# Designing a nanobody against a Tepidimonas phage tail assembly chaperone

Target, phage tail assembly chaperone protein (E, or 41 or 14) from Tepidimonas, possibly a single domain: MDQQPATMAPQTVRVQLSSPIEINGAKVGYITMREPVWDDIIAARRNRTADEAERDVLLFASLTETPPEVIRRLPLRDVKRLQKAFDELSGEDFLP

Starting nanobody, numbered sequentially along the chain: QVQLQESGGGLVQAGGSLRLSCAASGTIRSLSIMGWYRQAPGKERELVAGIISDVYTEYADSVKGRFTISRDNAKNTVYLQMNSLKPEDTAVYYCAVRPVLFLSSRGDSDYWGQGTQVTVSS

Folding the sequences together gives this model.
């Protein structure tokens, strides 16, 4: 019986942090982002009253299973690492 | 780089219709919101309608049910069909292509058209 191509396990990216953070009482040096799907993008857009920066925070929080308040306190250099992980996992390329 | 060209604005009587077009040239990121914003004199620019690929549309509450955003993938063009126009819809309408991530929109991925005037008379 022919099958559709098997659904691959979701890819992940380990996002190394510039310094350890505390999550639920434990210090961690990285957080892991799962592959985004369309529902993640749509859910982020449904927060019509949140500003655009807060939508990004909530999206990253969901994809990393990390409390939003932890994401909000990250150094901006680490937020940029989350953005890069998102682009890699979603297949986004920045063409020169 | 992306260039956006709006067309279809003009003067119309209340209750009338207009169709705005926005043709994009260049390469657009796959996770982008294409859409329409408007700015009336003395007011802040506001989202009117946006579309992401073929999977999601969104509308400002003030236009929901009257305006429809659509996309022609073959022409890389988005449209805004505006029905039942009201004087309150008078504004400059801007086409935009913006990344889904707000942090990605800093300067090098956030594109705006020059705007087209829509005037709805009583």
């Amino acid at each position: 019986m022919d099958q559709q191509p098997a659904t691959m396990a979701p890819q992940t990216v380990r996002v190394q942090l510039s310094s350890p953070i505390e999550i639920n009482g434990a210090k961690v040096g990285y957080i892991t982002m799962r592959e985004p799907v369309w529902d993640d993008i749509i859910a982020a857009r449904r927060n019509r009253t949140a500003d655009e920066a807060e939508r990004d925070v909530l999206l990253f929080a969901s994809l990393t299973e990390t409390p939003p308040e932890v994401i909000r306190r990250l150094p901006l250099r680490d937020v940029k690492r989350l953005q890069k992980a998102f682009d890699e996992l979603s297949g986004e390329d920045f063409l020169p | 780089q992306v260039q956006l060209q709006e067309s279809g604005g003009g003067l119309v009587q209340a209750g009338g219709s207009l169709r705005l077009s926005c043709a994009a040239s260049g390469t657009i990121r796959s996770l982008s919101i294409m859409g329409w914003y408007r700015q009336a004199p003395g007011k802040e620019r506001e989202l009117v309608a946006g579309i992401i690929s073929d999977v999601y549309t969104e509308y400002a509450d003030s236009v929901k049910g009257r305006f429809t955003i659509s996309r022609d993938n073959a022409k890389n063009t988005v449209y805004l069909q505006m029905n039942s126009l009201k004087p309150e819809d008078t504004a400059v309408y801007y086409c935009a292509v913006r990344p889904v991530l707000f942090l990605s929109s800093r300067g090098d991925s956030d594109y705006w058209g020059q705007g087209t005037q829509v005037t709805v008379s009583s």

All structures and outcomes here are unverified predictions from a structural model, and none was measured.

## Design 1: Leu31 to Glu, Leu101 to Asn

The binder's Leu31 rested against the target's Trp38 and Phe86, and its Leu101 against Phe60, Gln83 and Phe86. The predicted call on replacing both: far worse than the starting design. The model could not place the nanobody reliably, probably because polar groups are poor partners for this aromatic surface.

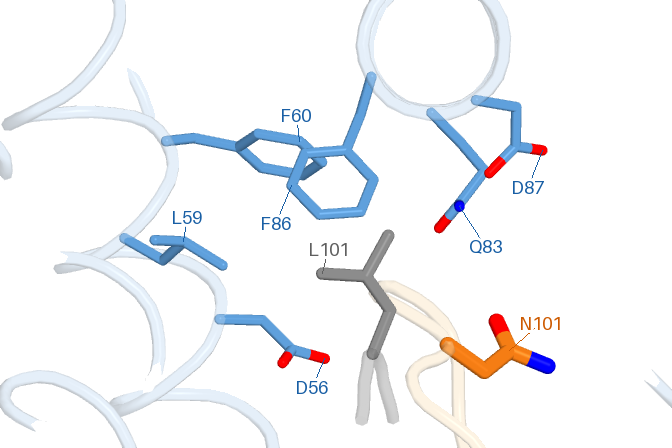
Leu101 to Asn, with the old side chain in gray, the new one in orange and target residues, including Phe60, Gln83 and Phe86, in blue. Only one of the repeated predictions is pictured each time, with dashes for its possible hydrogen bonds; only those that persist from model to model count as bonds in the text.

## Design 2: Phe102 to Trp, Leu103 to Phe

In CDR3, Phe102 lay against the target's Glu52 and Ala53, and both it and Leu103 made backbone hydrogen bonds to the target's Asp56. Think of this pair as neutral for predicted binding; the starting design stayed in place.

The backbone bonds survived and Phe103 reached the target's Val79, while the binder's Arg98 lost its salt bridge to Glu52. Larger rings apparently fit without adding much.

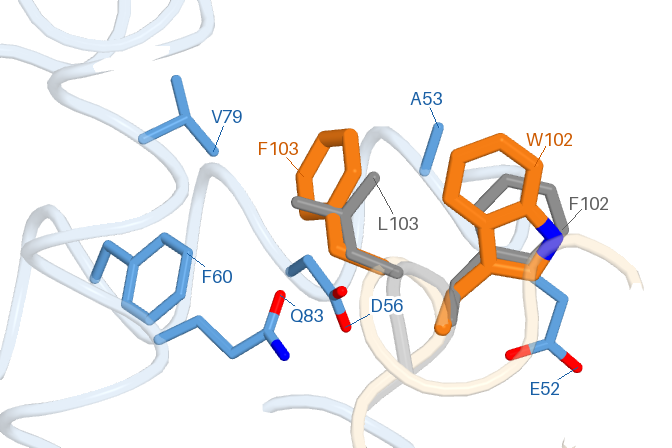
Phe102 to Trp and Leu103 to Phe, near the target's Glu52, Ala53, Asp56 and Val79.

## Design 3: Tyr56 to Leu, Ser104 to Trp

The binder's Tyr56 covered the target's Ile42 and Arg45, and Ser104 hydrogen-bonded to the target's Gln83. Predicted affinity after these replacements stood below that of the best design so far.

Leu56 kept only Ile42, and Trp104 traded the hydrogen bond for contact with Asp87. An aromatic ring can lie along an arginine, so losing the tyrosine may have mattered.

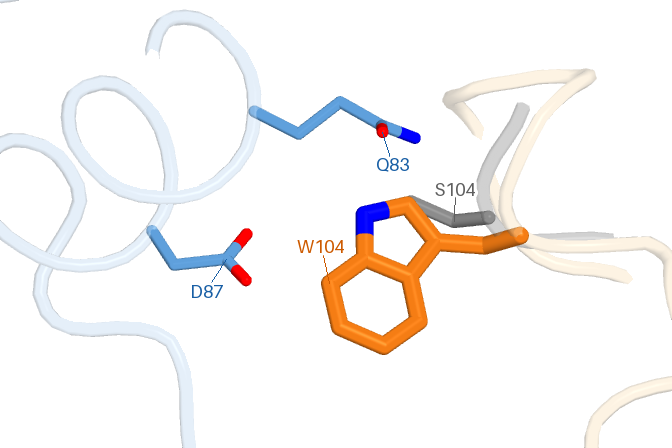
Ser104 to Trp, beside the target's Gln83 and Asp87.

## Design 4: Thr27 to Val, Val100 to Ala

The binder's Thr27 touched the target's Leu95, and Val100 touched Ile41. With both replaced, modelled binding deteriorated relative to the best design so far.

Val27 still met Leu95, but Ala100 only grazed the target's Arg45. The pose shifted and the binder's Leu101 left Phe60, suggesting that valine's bulk helped seat CDR3.

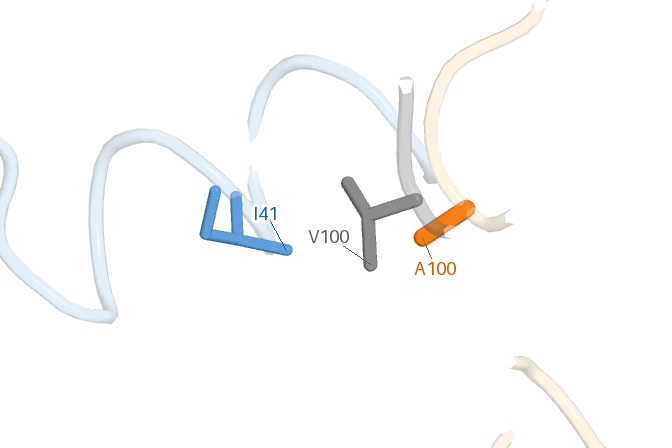
Val100 to Ala, beside the target's Ile41.

## Design 5: Ile52 to Thr, Phe102 to Val

The binder's Ile52 leaned on the target's Trp38, and Phe102 on Glu52 and Ala53. The computed verdict: far worse. No dependable pose emerged. Both replacements removed hydrophobic surface, and either could have been responsible.

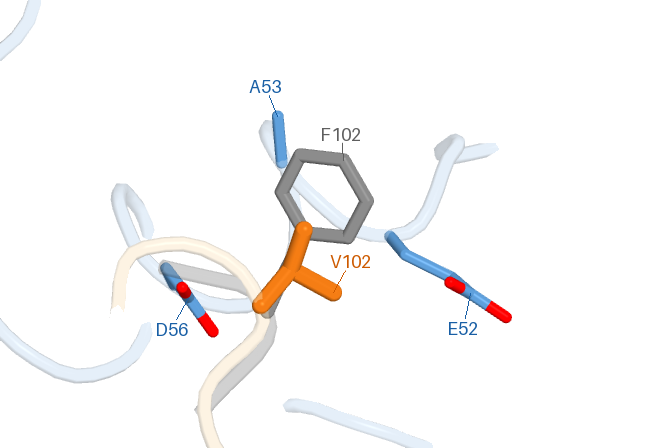
Phe102 to Val, near the target's Glu52, Ala53 and Asp56.

## Design 6: Leu31 to Asp, Leu101 to Gly

These were again the binder leucines flanking the target's Phe86. Think of the pair as a large downgrade to predicted binding. As in design 1, the model found no convincing complex. A charge beside aromatic rings and a missing side chain plausibly undid the hydrophobic core.

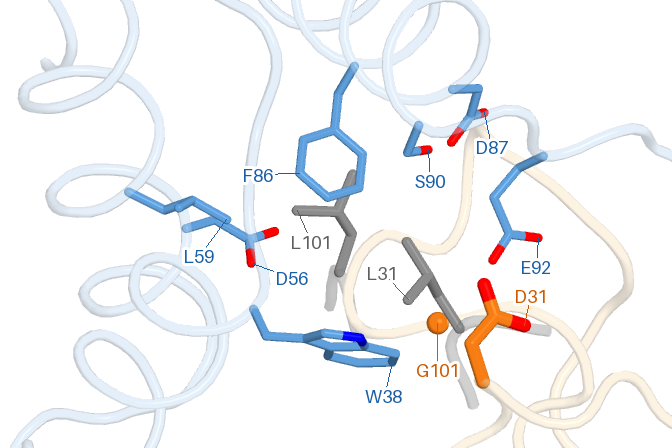
Leu31 to Asp and Leu101 to Gly, laid onto the earlier design's pose near the target's Trp38 and Phe86.

## Design 7: Arg29 to Lys, Ser104 to Lys

The binder's Arg29 formed salt bridges with the target's Asp87 and Glu92 and touched Phe94, while Ser104 bonded to Gln83. Predicted affinity with both lysines stood far above that of the starting design, making this the best design so far.

The lysines' own contacts do not explain it: Lys29 kept only Phe94, and Lys104 just brushed Gln83. The benefit may have come from the binder settling against the target's C-terminal tail, where Ile28 gained Leu95, Ser30 bonded to the Asp93 backbone and framework Asn73 reached Pro96.

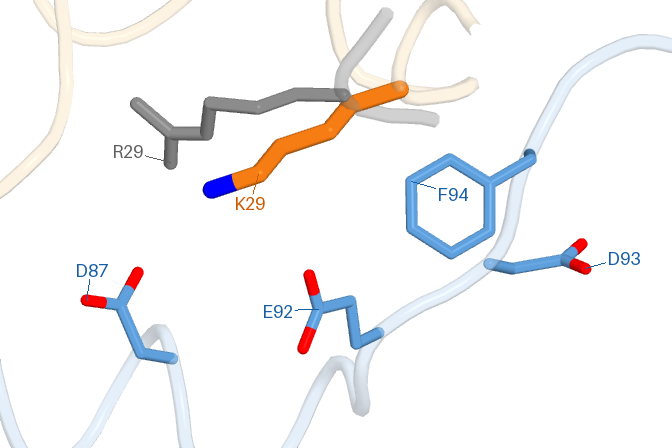
Arg29 to Lys, near the target's Asp87, Glu92 and Phe94.

## Design 8: Leu101 to Met, Phe102 to Leu

The binder's Leu101 now sat against the target's Asp56, Phe60 and Phe86, with Phe102 on Glu52 and Ala53. Against the new best design, modelled binding deteriorated sharply.

The contacts offer little explanation, since both residues kept their partners and Met101 added Leu59. The binder's Ile52 and Asn73 did lose Arg45 and Pro96. Together with design 5, this hints that position 102 prefers a ring.

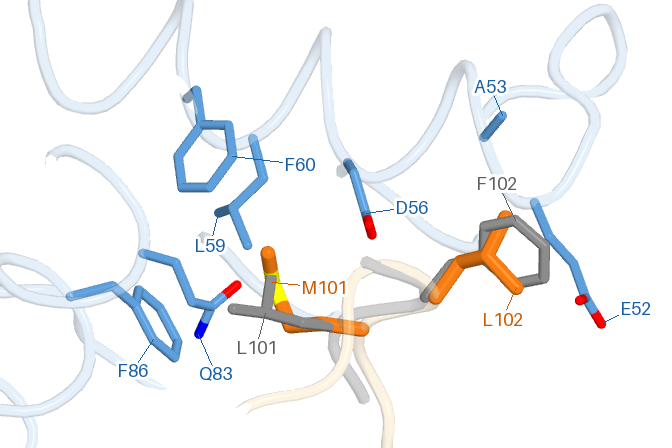
Leu101 to Met and Phe102 to Leu, near the target's Glu52, Asp56, Leu59, Phe60 and Phe86.

## Design 9: Met34 to Glu, Leu103 to Gln

The binder's Met34 skimmed the target's Leu95. Leu103 lay against Asp56 and made backbone bonds to Asp56 and Gln83. The predicted call: far worse.

Glu34 found no lasting partner, Gln103 kept only the backbone bonds, and CDR2 lost contacts with the target's Trp38 and Arg45. Position 34 usually faces into a nanobody's fold, so a charge there may have disturbed the neighboring loops.

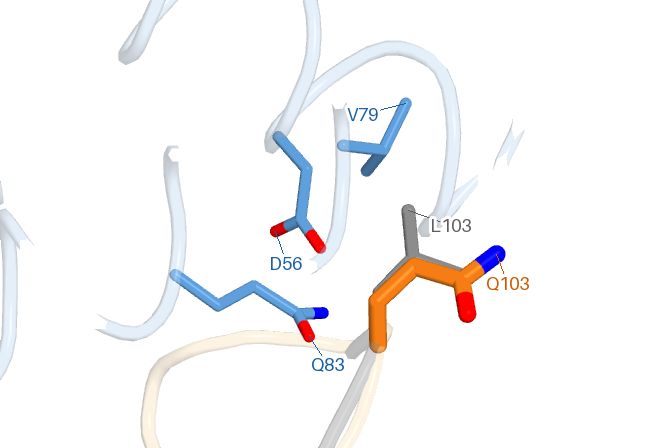
Leu103 to Gln, near the target's Asp56, Val79 and Gln83.

## Design 10: Ile28 to Asp, Ser30 to Lys

Both binder residues held the target's tail through backbone hydrogen bonds and side-chain contact, Ile28 at Leu95 and Ser30 at Asp93. Think of these replacements as a severe downgrade to expected binding. The model gave no trustworthy pose. Aspartate is a poor match for leucine, and lysine probably could not reproduce serine's short-range bond.

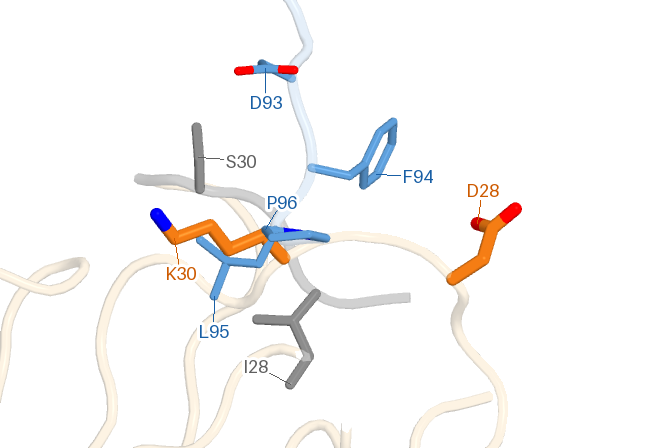
Ile28 to Asp and Ser30 to Lys, laid onto the earlier design's pose beside the target's Asp93 to Pro96.

## Design 11: Phe102 to Tyr, Asp110 to Ser

The binder's Phe102 rested on the target's Glu52 and Ala53, while Asp110 had no stable partner. Predicted affinity rose above that of the best design so far, and both replacements were carried forward.

Tyr102 kept the same contacts and Ser110 made none, so the cause is unclear. A hydroxyl may suit this polar patch, or shedding a negative charge may help near the target's acidic residues.

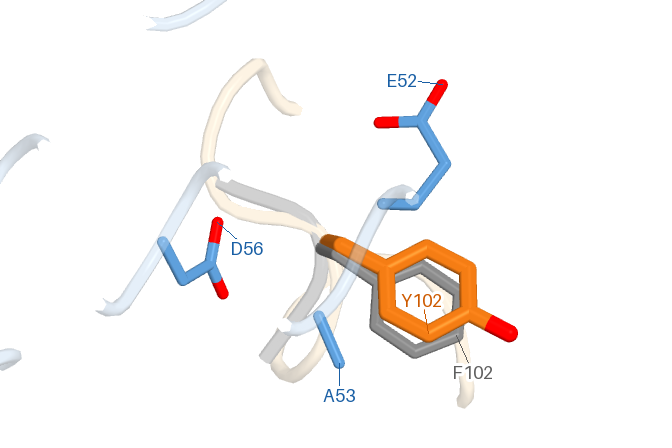
Phe102 to Tyr, near the target's Glu52, Ala53 and Asp56.

## Design 12: Ser30 to Arg, Glu58 to Asp

The binder's Ser30 bonded to the target's Asp93 backbone. Glu58 formed a salt bridge with Arg45, though it also sat near the like-charged Glu52. Modelled binding fell far behind the best design so far.

Arg30 kept the backbone pairing but bonded to the target's Ser90 in place of serine's other link to Asp93. The shorter Asp58 switched to Arg48. Contacts with Ile42, Arg45 and Leu95 were lost elsewhere, suggesting a poorer overall fit.

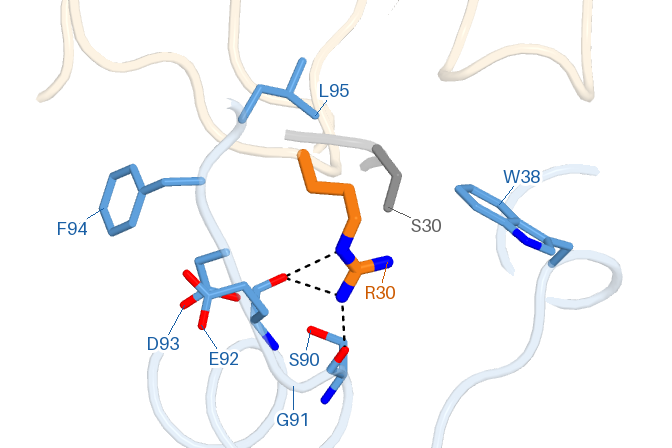
Ser30 to Arg, near the target's Ser90, Asp93, Phe94 and Leu95.

## Design 13: Met34 to Leu, Ser53 to Ala

The binder's Met34 only skimmed the target's Leu95, and Ser53 lay against Trp38. The computed verdict: better, so this became the best design so far.

Leu34 made firm contact with Leu95, Ala53 stayed on Trp38, and the binder's Ile52 regained Arg45. Compact nonpolar side chains likely suited both hydrophobic partners, though neither replacement was tested alone.

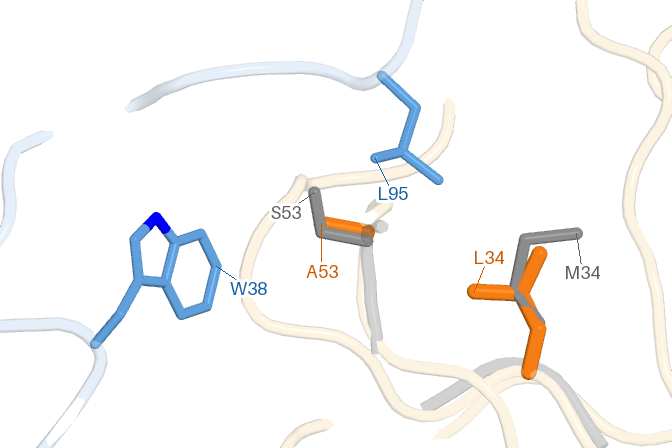
Met34 to Leu and Ser53 to Ala, with the target's Leu95 and Trp38.

## Design 14: Tyr56 to Met, Lys104 to Tyr

The binder's Tyr56 now spanned the target's Ile42, Arg45 and Arg46. Lys104 touched Gln83 and formed a salt bridge with Asp87. Think of this pair as a major downgrade to predicted binding.

Met56 missed Arg46, and Tyr104 offered Asp87 a hydrogen bond in place of a charge. As in design 3, removing the ring at 56 and adding one at 104 probably mismatched one or both sites.

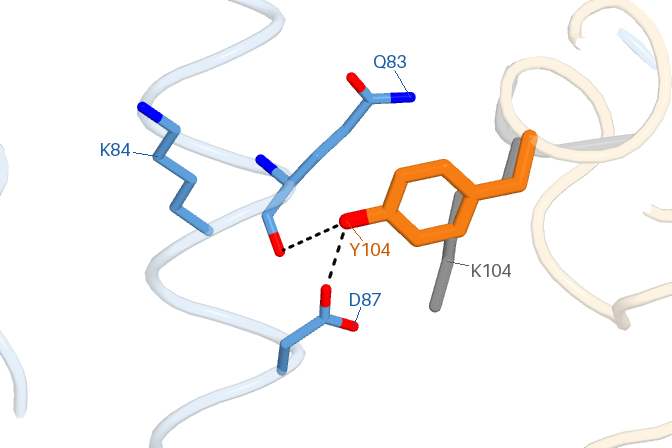
Lys104 to Tyr, near the target's Gln83, Lys84 and Asp87.

## Design 15: Ile28 to Phe, Arg98 to Tyr

The binder's Ile28 held the target's Leu95 by backbone and side chain. Arg98 formed a salt bridge with Glu52, close to the like-charged Arg45. Expected affinity stood far below that of the best design so far.

Phe28 lost Leu95, as did the binder's Leu34 and Arg71, and Tyr98 made no steady contact. The ring at 28 may have pushed the tail away, compounding the lost salt bridge.

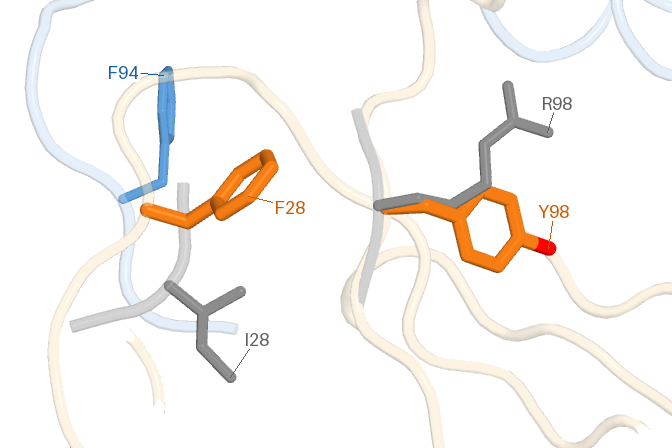
Ile28 to Phe and Arg98 to Tyr, with the old binder laid onto the new pose and the target's Phe94 drawn.

## Design 16: Ile33 to Val, Tyr56 to Asn

The binder's Ile33 and Tyr56 both touched the target's Arg45, with Tyr56 also covering Ile42 and Arg46. Relative to the best design so far, modelled binding deteriorated.

Val33 hardly reached Arg45, and Asn56 kept only Ile42. Both were likely too short to cover the arginines.

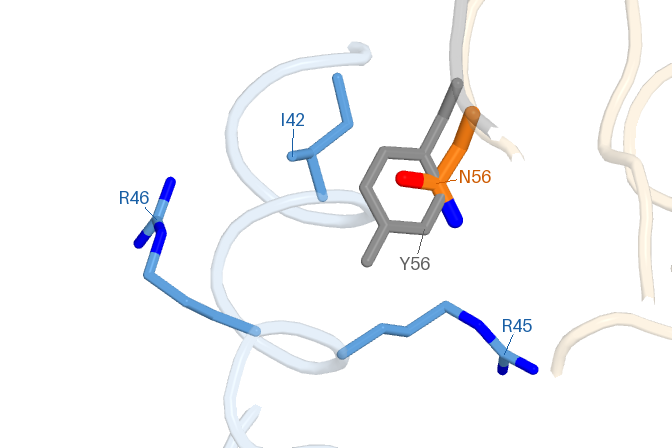
Tyr56 to Asn, near the target's Ile42, Arg45 and Arg46.

## Design 17: Ser30 to Arg, Arg98 to Val

The binder's Ser30 bonded to the target's Asp93 backbone, and Arg98 paired with Glu52. The predicted call: far worse.

Arg30 gained a salt bridge to Asp93 and touched Phe94 and Leu95, but Val98 found no partner, and contacts with the target's Arg46, Gln83 and Pro96 disappeared. The new tail contacts apparently could not offset those losses.

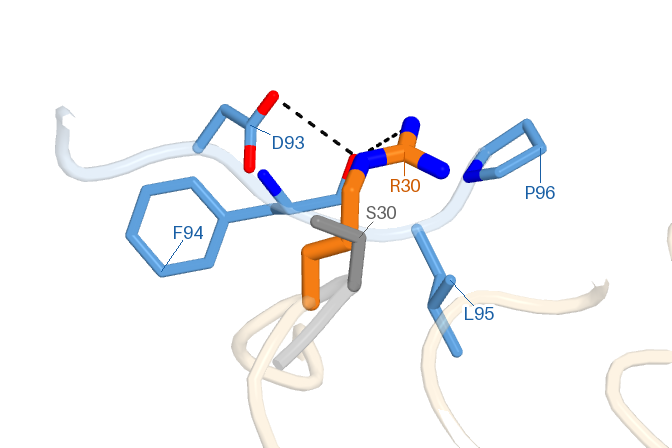
Ser30 to Arg, beside the target's Asp93 to Pro96.

## Design 18: Ile28 to Leu, Leu31 to Ile

The binder's Ile28 gripped the target's Leu95, while Leu31 nestled among Trp38, Ile41 and Phe86. Think of these isomer swaps as a downgrade to predicted binding.

Ile31 left Ile41 and Phe86 for Ser90 and Asp93. The backbone bond at 28 moved to Asp93, which the binder's Ser30 stopped bonding to. Branching alone seems to have changed how the tail lined up.

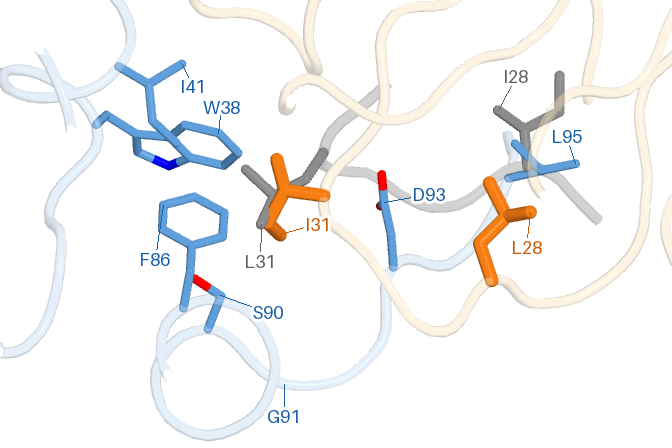
Ile28 to Leu and Leu31 to Ile, near the target's Trp38, Ile41, Phe86, Asp93 and Leu95.

## Design 19: Ala53 to Pro, Tyr56 to Asn

The binder's Ala53 sat on the target's Trp38, and Tyr56 on Ile42, Arg45 and Arg46. Predicted affinity stood far below that of the best design so far.

Pro53 touched Leu95 instead, Asn56 kept only Ile42, and the binder's Ile52 and Val100 lost their partners. The drop exceeded that of design 16, which also carried Asn56, so proline may have distorted CDR2.

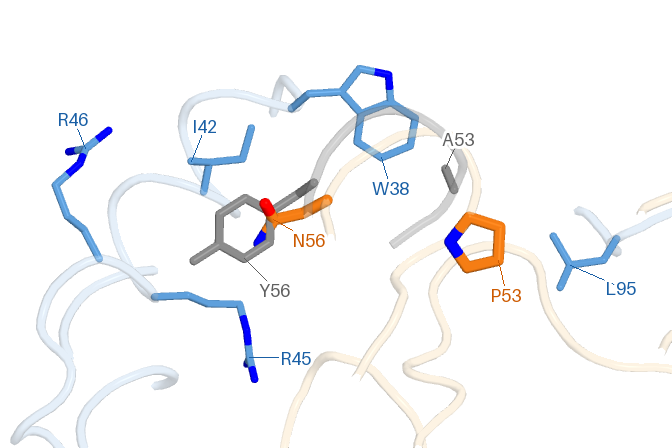
Ala53 to Pro and Tyr56 to Asn, near the target's Trp38, Ile42, Arg45, Arg46 and Leu95.

## What this target wants from a binder

Design 13 was the best overall, with a confidently modelled interface and predicted binding far better than the start. It carried Lys29, Leu34, Ala53, Tyr102, Lys104 and Ser110.

Final sequence: QVQLQESGGGLVQAGGSLRLSCAASGTIKSLSILGWYRQAPGKERELVAGIIADVYTEYADSVKGRFTISRDNAKNTVYLQMNSLKPEDTAVYYCAVRPVLYLKSRGDSSYWGQGTQVTVSS

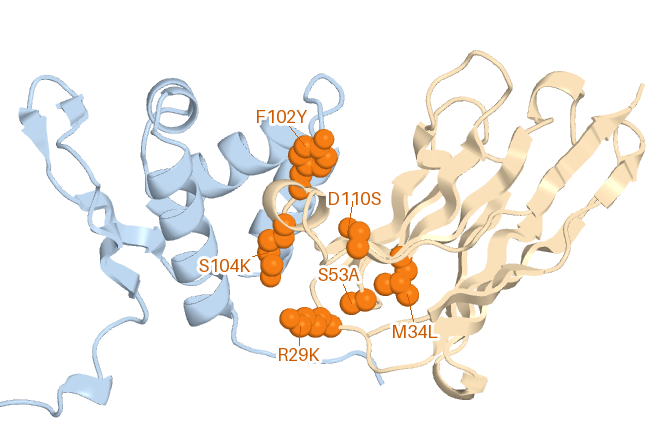
The final complex, with the target in pale blue, the binder in pale orange and side chains that differ from the start as orange spheres.

Replacements came in pairs, so single-position preferences are inferences. The predictions favor a closely fitted hydrophobic core: the binder's Leu31, Ile52, Ala53, Val100 and Leu101 against the target's Trp38, Ile41, Phe60 and Phe86. They also favor holding the target's tail, with Ile28 and Leu34 on Leu95 and a small Ser30 bonded to Asp93.

Around that core, they favor Tyr56 across the target's Arg45 and Arg46, and an aromatic residue at 102, with the backbone at 102 and 103 bonded to Asp56. The favored charge pairs join the binder's Lys29, Glu58, Arg98 and Lys104 to the target's Glu92, Arg45, Glu52 and Asp87, respectively.

The predictions argue against polar or undersized residues in the core, long basic side chains at 30, rings at 28 or 104, proline at 53, and giving up Tyr56 or Arg98.